The target is a Cyanovirin-N domain-containing protein from Botryobasidium botryosum FD-172 SS1.

Target sequence: MSFVDSSRDVHLDLDSVVLRAACQNEDGEWNESAFYLNHVLGNINGEFQWGEEDFSSSASDVRLEGDVLYATLQRVDGSLHHDAQICLGDRIRNINGGLVYVRCY

Starting antibody Fv, numbered sequentially along each chain: VH: EVQLLESGGGLVQPGGSLRLSCAASGFTFDDTNHAWVRQAPGKGLEWVSRILSDGGGAHYADSVKGRFTISRDNSKNTLYLQMNSLRAEDTAVYYCAGGGEPPYYSEDAPSLRALVHWGQGTLVTVSS VL: DIQMTQSPSSLSASVGDRVTITCRASQSINISVAWYQQKPGKAPKLLIYKASNLQTGVPSRFSGSGSGTEFSLTISGLQPDDFATYYCQQNFQYPFTFGQGTKVEIK

Folding the sequences together gives this model.
Amino acid sequence: MSFVDSSRDVHLDLDSVVLRAACQNEDGEWNESAFYLNHVLGNINGEFQWGEEDFSSSASDVRLEGDVLYATLQRVDGSLHHDAQICLGDRIRNINGGLVYVRCY
Amino acid sequence: EVQLLESGGGLVQPGGSLRLSCAASGFTFDDTNHAWVRQAPGKGLEWVSRILSDGGGAHYADSVKGRFTISRDNSKNTLYLQMNSLRAEDTAVYYCAGGGEPPYYSEDAPSLRALVHWGQGTLVTVSS
Amino acid sequence: DIQMTQSPSSLSASVGDRVTITCRASQSINISVAWYQQKPGKAPKLLIYKASNLQTGVPSRFSGSGSGTEFSLTISGLQPDDFATYYCQQNFQYPFTFGQGTKVEIK
Repeated sequence: MSFVDSSRDVHLDLDSVVLRAACQNEDGEWNESAFYLNHVLGNINGEFQWGEEDFSSSASDVRLEGDVLYATLQRVDGSLHHDAQICLGDRIRNINGGLVYVRCY
Repeated sequence: EVQLLESGGGLVQPGGSLRLSCAASGFTFDDTNHAWVRQAPGKGLEWVSRILSDGGGAHYADSVKGRFTISRDNSKNTLYLQMNSLRAEDTAVYYCAGGGEPPYYSEDAPSLRALVHWGQGTLVTVSS
Repeated sequence: DIQMTQSPSSLSASVGDRVTITCRASQSINISVAWYQQKPGKAPKLLIYKASNLQTGVPSRFSGSGSGTEFSLTISGLQPDDFATYYCQQNFQYPFTFGQGTKVEIK
């Protein structure tokens, strides 16, 4: 159940790596919502990892397509993983008009 | 209010096995990442292992890799460390520790990696 | 593995003094440093996370700074309660290694 199914204007604010969307609440209203991805997402040896933090400190070319986040992630040996990707819908949900982080079951 | 309570320490011979448990209360265990950190008598802190809130992403220090297994049972609010093939250098107080809870909304987040919550530790002695 | 080298290994200071403990990483770790205080017979206590953020409930006389490879913990106005061993830890990449510790003694 991806947040994009109940949201519109989904985009990434590259300055602070914030996921932004207008999310529909239980009353059918559209609420502006934001989620700082660095609070819950990290880079572990060139791979995105939930439950970590600050992925963007070792990332470049960060972009969002639908609910899939792409970036070039630096590995521990200094090499780059180009086009690393992660589906944000796996852990980011729209709950009553707000983007929230939930553990994937 | 937050408590982490370790148990299962004791005296064991080299080559033996021990299972440590850590009972958690006063917070949402299912939302937090947890680690084991050890401290040999009179020595500094050594990071041992970490597991993510969903039970995935287990990582280990090289000194214990292949011998120790971290796991968690979220239905019992309990973290475990299975220690096999124990050696004298594994003698230490073992601490259960946990990171902060991720924010439901994104305004302020404690660190998910820094260890905010600690138990009082359980002593493991590996001796002939 | 990223090595964390603390200095000094021990120091003596008077109540009211300004004390600075430093930590050097063997490679750049951005701001991924935490500082802990440990008193004898007790578990460590988190003071600082992400190099400079003060953990809730920690007195404001504690502060942290640094990025890259050089980090410091400062105690401004040392109190009797600050007798302890202090550890830095990097959490940039596994394994999340600790420094060797700095013992702070009064007088």

All structures and binding effects here are computed predictions that still need experimental testing.

## Design 1

Heavy-chain Asp54Gln with Arg113Lys lowers predicted affinity. Originally, Asp54 forms a salt bridge with target Arg91, while Arg113 pairs with target Glu52 and rests against Glu53. Glutamine drops the charge, and lysine offers fewer hydrogen-bond donors than arginine. Either could matter, but the variant cannot be placed reliably.

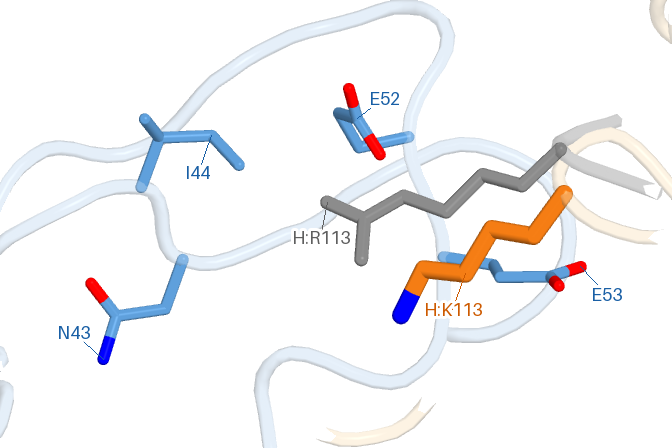
Heavy-chain Arg113Lys near target Glu52 and Glu53, with the old side chain gray, the new one orange and target residues blue. These views use one predicted model apiece and draw its polar contacts as dashes; the text counts only contacts that most of the models share.

## Design 2

Versus the running best, still the starting antibody, heavy-chain Pro110Asn with Arg113Tyr is predicted to bind worse. Pro110 only grazes target Glu53, but replacing it may loosen CDR-H3, and tyrosine cannot reproduce Arg113's salt bridge. The new contacts are uncertain.

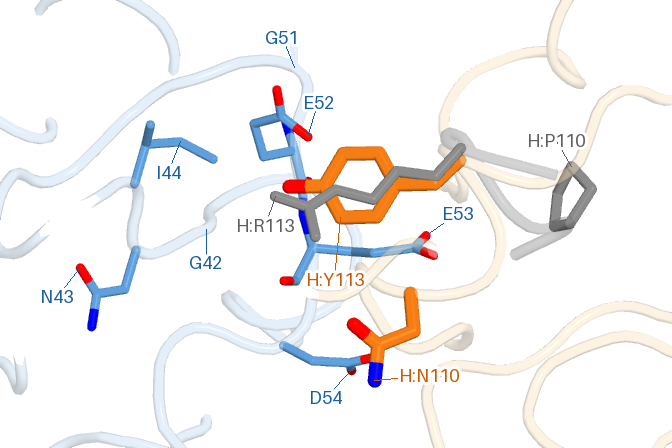
Heavy-chain Pro110Asn and Arg113Tyr, overlaid on the earlier pose near target Glu52 and Glu53.

## Design 3

Heavy-chain Pro102Ile gives a much better predicted binder. Proline just brushes target Val40, whereas isoleucine lies against target Gly51 and Tyr101. Nearby, heavy-chain Pro103 meets target Val40, Leu112 meets Glu52, and Arg113's backbone hydrogen-bonds to Glu53. A larger nonpolar side chain and a freer backbone probably help the loop settle. This becomes the running best.

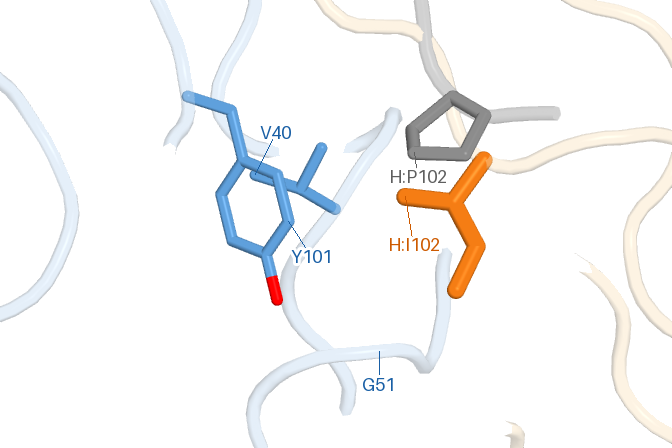
Heavy-chain Pro102Ile with target Val40, Gly51 and Tyr101.

## Design 4

If heavy-chain Leu52Arg and Ile102Phe are introduced, binding is expected to weaken sharply. Leu52 sits against target Gln49 and Glu52, and Ile102 against target Gly51 and Tyr101. Both replacements are bulkier and may crowd this surface, though no dependable bound structure emerges to show it.

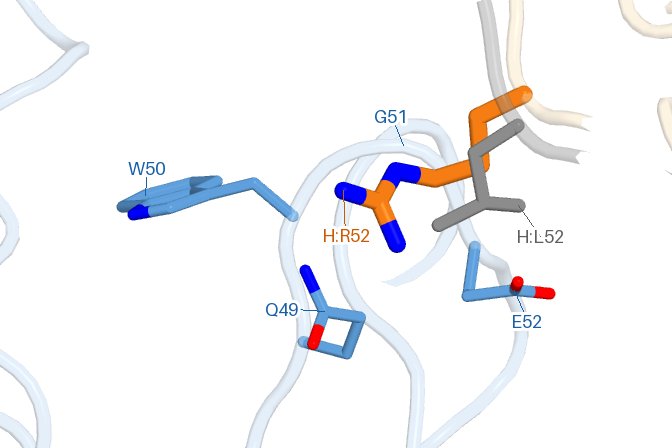
Heavy-chain Leu52Arg beside target Gln49, Gly51 and Glu52.

## Design 5

With heavy-chain Arg50Lys and Asp54Ser, the modelled binder holds the target far more loosely. Lysine keeps the salt bridge to target Glu52, and serine gives up only a marginal contact with target Arg91, so these local changes explain little. Elsewhere, heavy-chain Ile102 leaves target Gly51, light-chain Lys50 loses target Glu53, and light-chain Phe92 loses target Ser58, suggesting a wider disturbance.

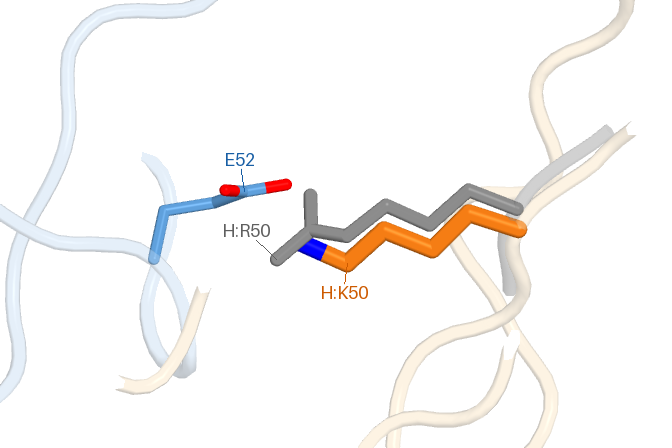
Heavy-chain Arg50Lys with target Glu52.

## Design 6

Heavy-chain Arg113Trp with light-chain Tyr94Val greatly lowers predicted affinity. Both original residues engage target Glu52, arginine by a salt bridge and tyrosine by a hydrogen bond, and tyrosine also covers target Ile44. Tryptophan has no charge and valine no hydroxyl, which plausibly leaves Glu52 short of partners. The variant's placement is unresolved.

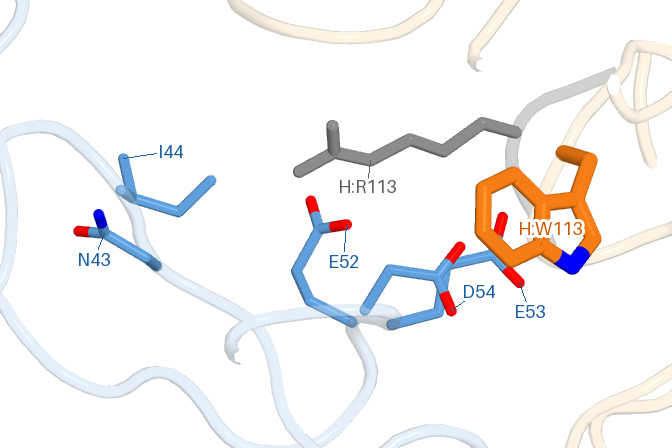
Heavy-chain Arg113Trp, overlaid on the earlier pose near target Ile44, Glu52 and Glu53.

## Design 7

Against the running best, heavy-chain Tyr104Asp with Asp108Pro is predicted to bind better. Position 104 loses its backbone hydrogen bond to target Tyr101, while position 108, previously without a lasting contact, now sets a proline against target Tyr36. The binder shifts: heavy-chain Asn33 and Arg50 reach target Glu53, and Ile102 leaves target Gly51 and Tyr101. Proline suits an aromatic neighbor and may stiffen the loop, but neither substitution is tested alone. Both are carried forward.

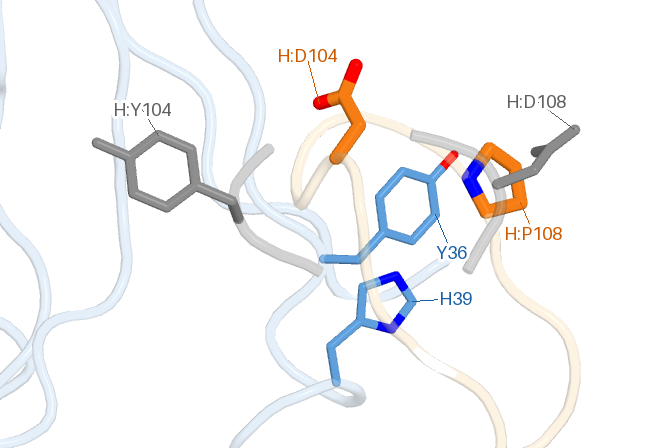
Heavy-chain Tyr104Asp and Asp108Pro near target Tyr36 and His39, with the old binder overlaid on the new pose.

## Design 8

Heavy-chain Leu52Ser with light-chain Ser32Phe makes a much worse predicted binder. Leucine spans target Gly51 and Glu52, but serine reaches only Gly51, and heavy-chain Asn33 loses its hydrogen bond to that glycine's backbone. Phenylalanine presses against target Asp54 and Ser57, where the original serine hardly meets Ser57. Lost nonpolar cover or a ring crowding a polar patch could be responsible.

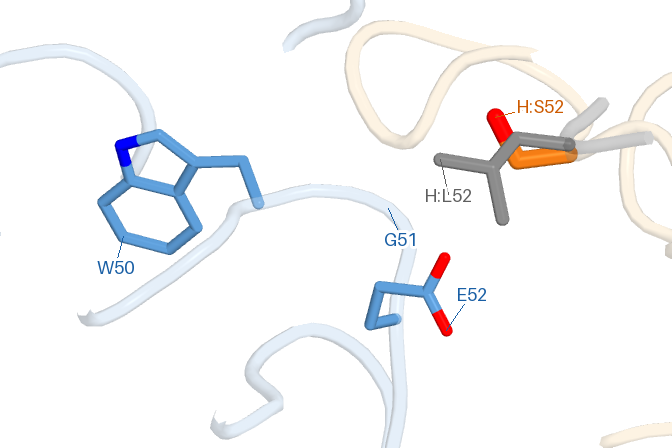
Heavy-chain Leu52Ser with target Trp50, Gly51 and Glu52.

## Design 9

If heavy-chain Arg113Met and light-chain Tyr94Phe are introduced, predicted binding falls steeply. Methionine still lies against target Glu52 and Glu53 but cannot form arginine's salt bridges to them. Phenylalanine still covers target Ile44 and Glu52 but loses the hydrogen bond to Glu52. Matching shape without the polar groups appears insufficient at this acidic patch.

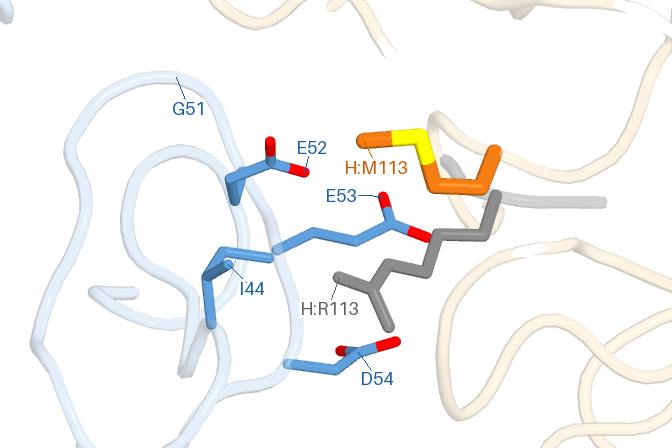
Heavy-chain Arg113Met near target Glu52 and Glu53.

## Design 10

With heavy-chain Ser106Gly, the binder is expected to hold the target more loosely. Serine's contact with target Ala34 gives way to a backbone hydrogen bond with target His39. The binder shifts, and heavy-chain Asn33 and Arg50 lose target Glu53. Glycine's flexibility may unsettle the loop.

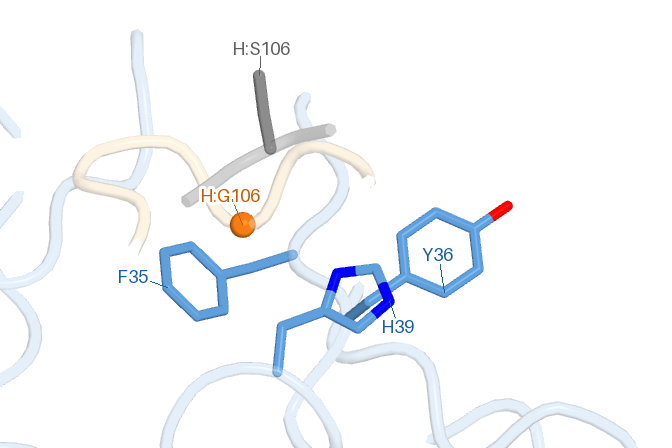
Heavy-chain Ser106Gly near target Phe35, Tyr36 and His39, with the old binder overlaid on the new pose.

## Design 11

Heavy-chain Arg50His with Pro108Val lowers predicted affinity substantially. Histidine, shorter and mostly neutral, keeps neither of arginine's salt bridges to target Glu52 and Glu53. Valine leaves target Tyr36 and only skims His39. The binder moves, and heavy-chain Tyr105 loses its backbone hydrogen bond to target Tyr36. Either substitution could drive the decline.

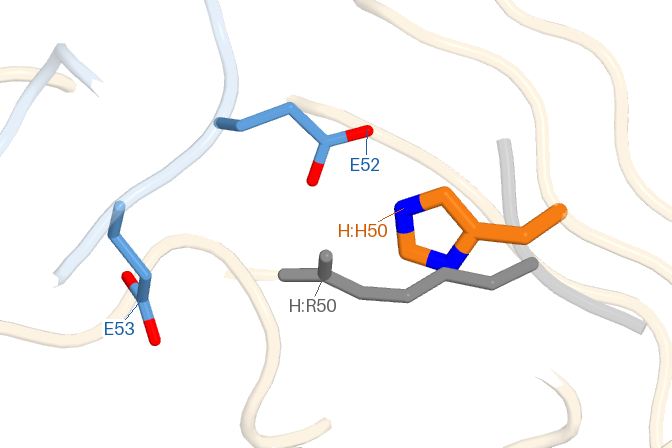
Heavy-chain Arg50His with target Glu52 and Glu53.

## Design 12

Versus the running best, light-chain Asn30Ser is predicted to bind about equally well. Asparagine rests against target Ser57 and hydrogen-bonds to its backbone, while serine makes only glancing contact. That bond seems to contribute little, and the running best keeps Asn30.

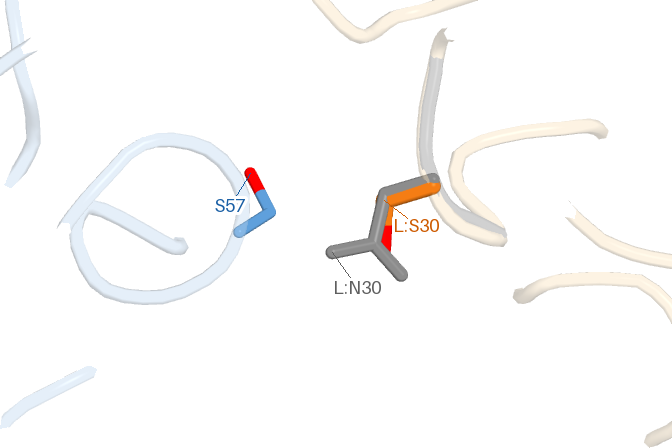
Light-chain Asn30Ser with target Ser57.

## Design 13

Heavy-chain Tyr105Phe gives a worse predicted binder. Either ring nestles among target Phe35, His39, Val40 and Tyr101, with the same backbone hydrogen bond to Tyr36, so direct contacts do not explain the difference. Removing the hydroxyl may act indirectly: among other rearrangements, heavy-chain Ser106 loses target Ala34 and Ser53 loses target Arg103.

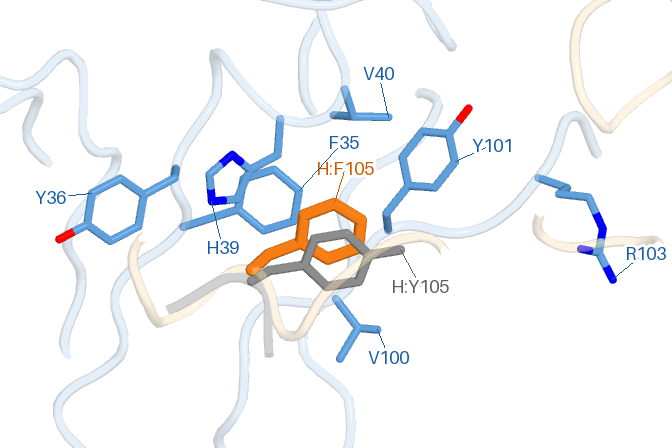
Heavy-chain Tyr105Phe among target Phe35, Tyr36, His39, Val40 and Tyr101.

## Design 14

If heavy-chain Ser53Ala and Leu112Thr are introduced, binding is predicted to improve. Alanine gives up serine's hydrogen bond to target Arg103. Leucine leans on target His39 and Glu53, whereas threonine hydrogen-bonds to Glu53 through both side chain and backbone. Heavy-chain Ser111 and Arg113 also gain hydrogen bonds to that glutamate, while Asn33 and Arg50 let go of it. A small hydroxyl-bearing residue plausibly suits the carboxylate, though the two effects cannot be separated. This becomes the running best.

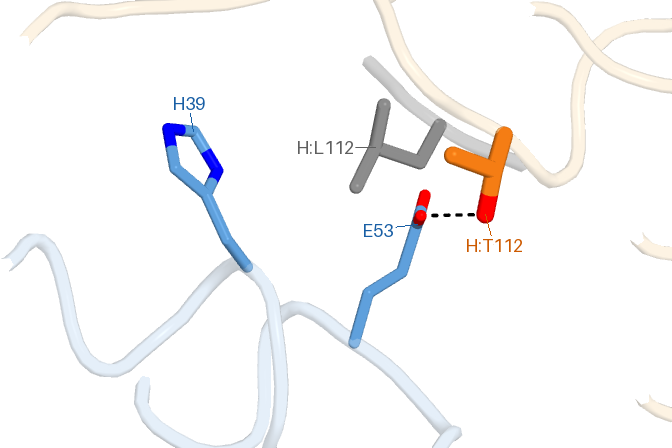
Heavy-chain Leu112Thr with target His39 and Glu53.

## Design 15

With heavy-chain Pro108Tyr and Thr112Leu, the modelled binder holds the target much more loosely. The pair removes the proline lying against target Tyr36 and the threonine hydroxyl bonded to target Glu53. Leucine is accommodated in earlier designs, so the bulky tyrosine may contribute, but the bound arrangement is too uncertain to tell.

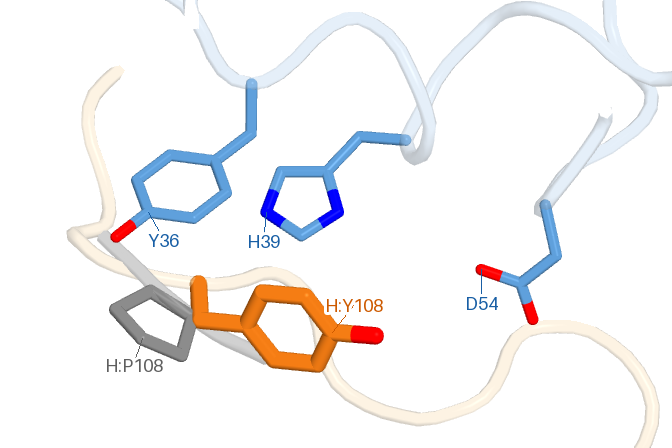
Heavy-chain Pro108Tyr, overlaid on the earlier pose near target Tyr36, His39 and Asp54.

## What the target wants

The best overall is design 14, carrying heavy-chain Ser53Ala, Pro102Ile, Tyr104Asp, Asp108Pro and Leu112Thr. It has a confidently modelled interface and is predicted to bind far better than the start.

Final sequence: VH: EVQLLESGGGLVQPGGSLRLSCAASGFTFDDTNHAWVRQAPGKGLEWVSRILADGGGAHYADSVKGRFTISRDNSKNTLYLQMNSLRAEDTAVYYCAGGGEIPDYSEPAPSTRALVHWGQGTLVTVSS VL: DIQMTQSPSSLSASVGDRVTITCRASQSINISVAWYQQKPGKAPKLLIYKASNLQTGVPSRFSGSGSGTEFSLTISGLQPDDFATYYCQQNFQYPFTFGQGTKVEIK

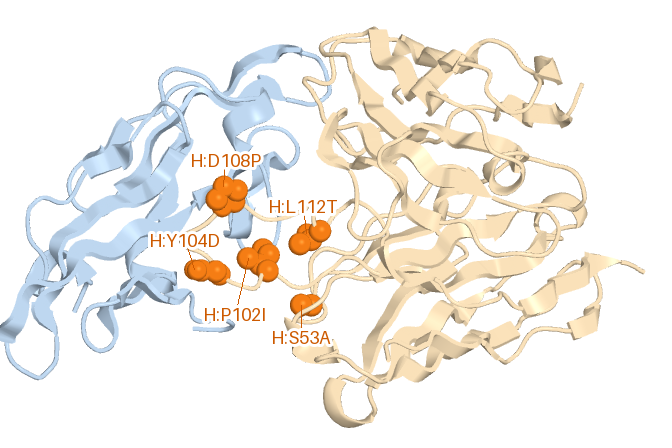
The final complex, with the target pale blue, the binder pale orange and side chains differing from the start as orange spheres.

The predictions favor positive charge and hydrogen-bond donors around target Glu52 and Glu53: arginine at heavy-chain 50 and 113, hydroxyls at heavy-chain 111 and 112, and tyrosine at light-chain 94. Heavy-chain Asp31 and light-chain Lys50 add salt bridges to target Arg103 and Asp54, respectively.

Along target Ala34 to Val40, they favor a closely fitted CDR-H3 with Ile102, Tyr105, Ser106 and Pro108. Isoleucine is the clearest single gain, although its partner ends up being target His39. Leucine suits heavy-chain 52, over target Gly51 and Glu52, while light-chain 30 accepts asparagine or serine.

The predictions disfavor glycine at heavy-chain 106 and phenylalanine at 105. They also argue against replacing either arginine, even with lysine, or putting large aromatics at heavy-chain 102 and 108 or light-chain 32, though that evidence comes only from paired substitutions.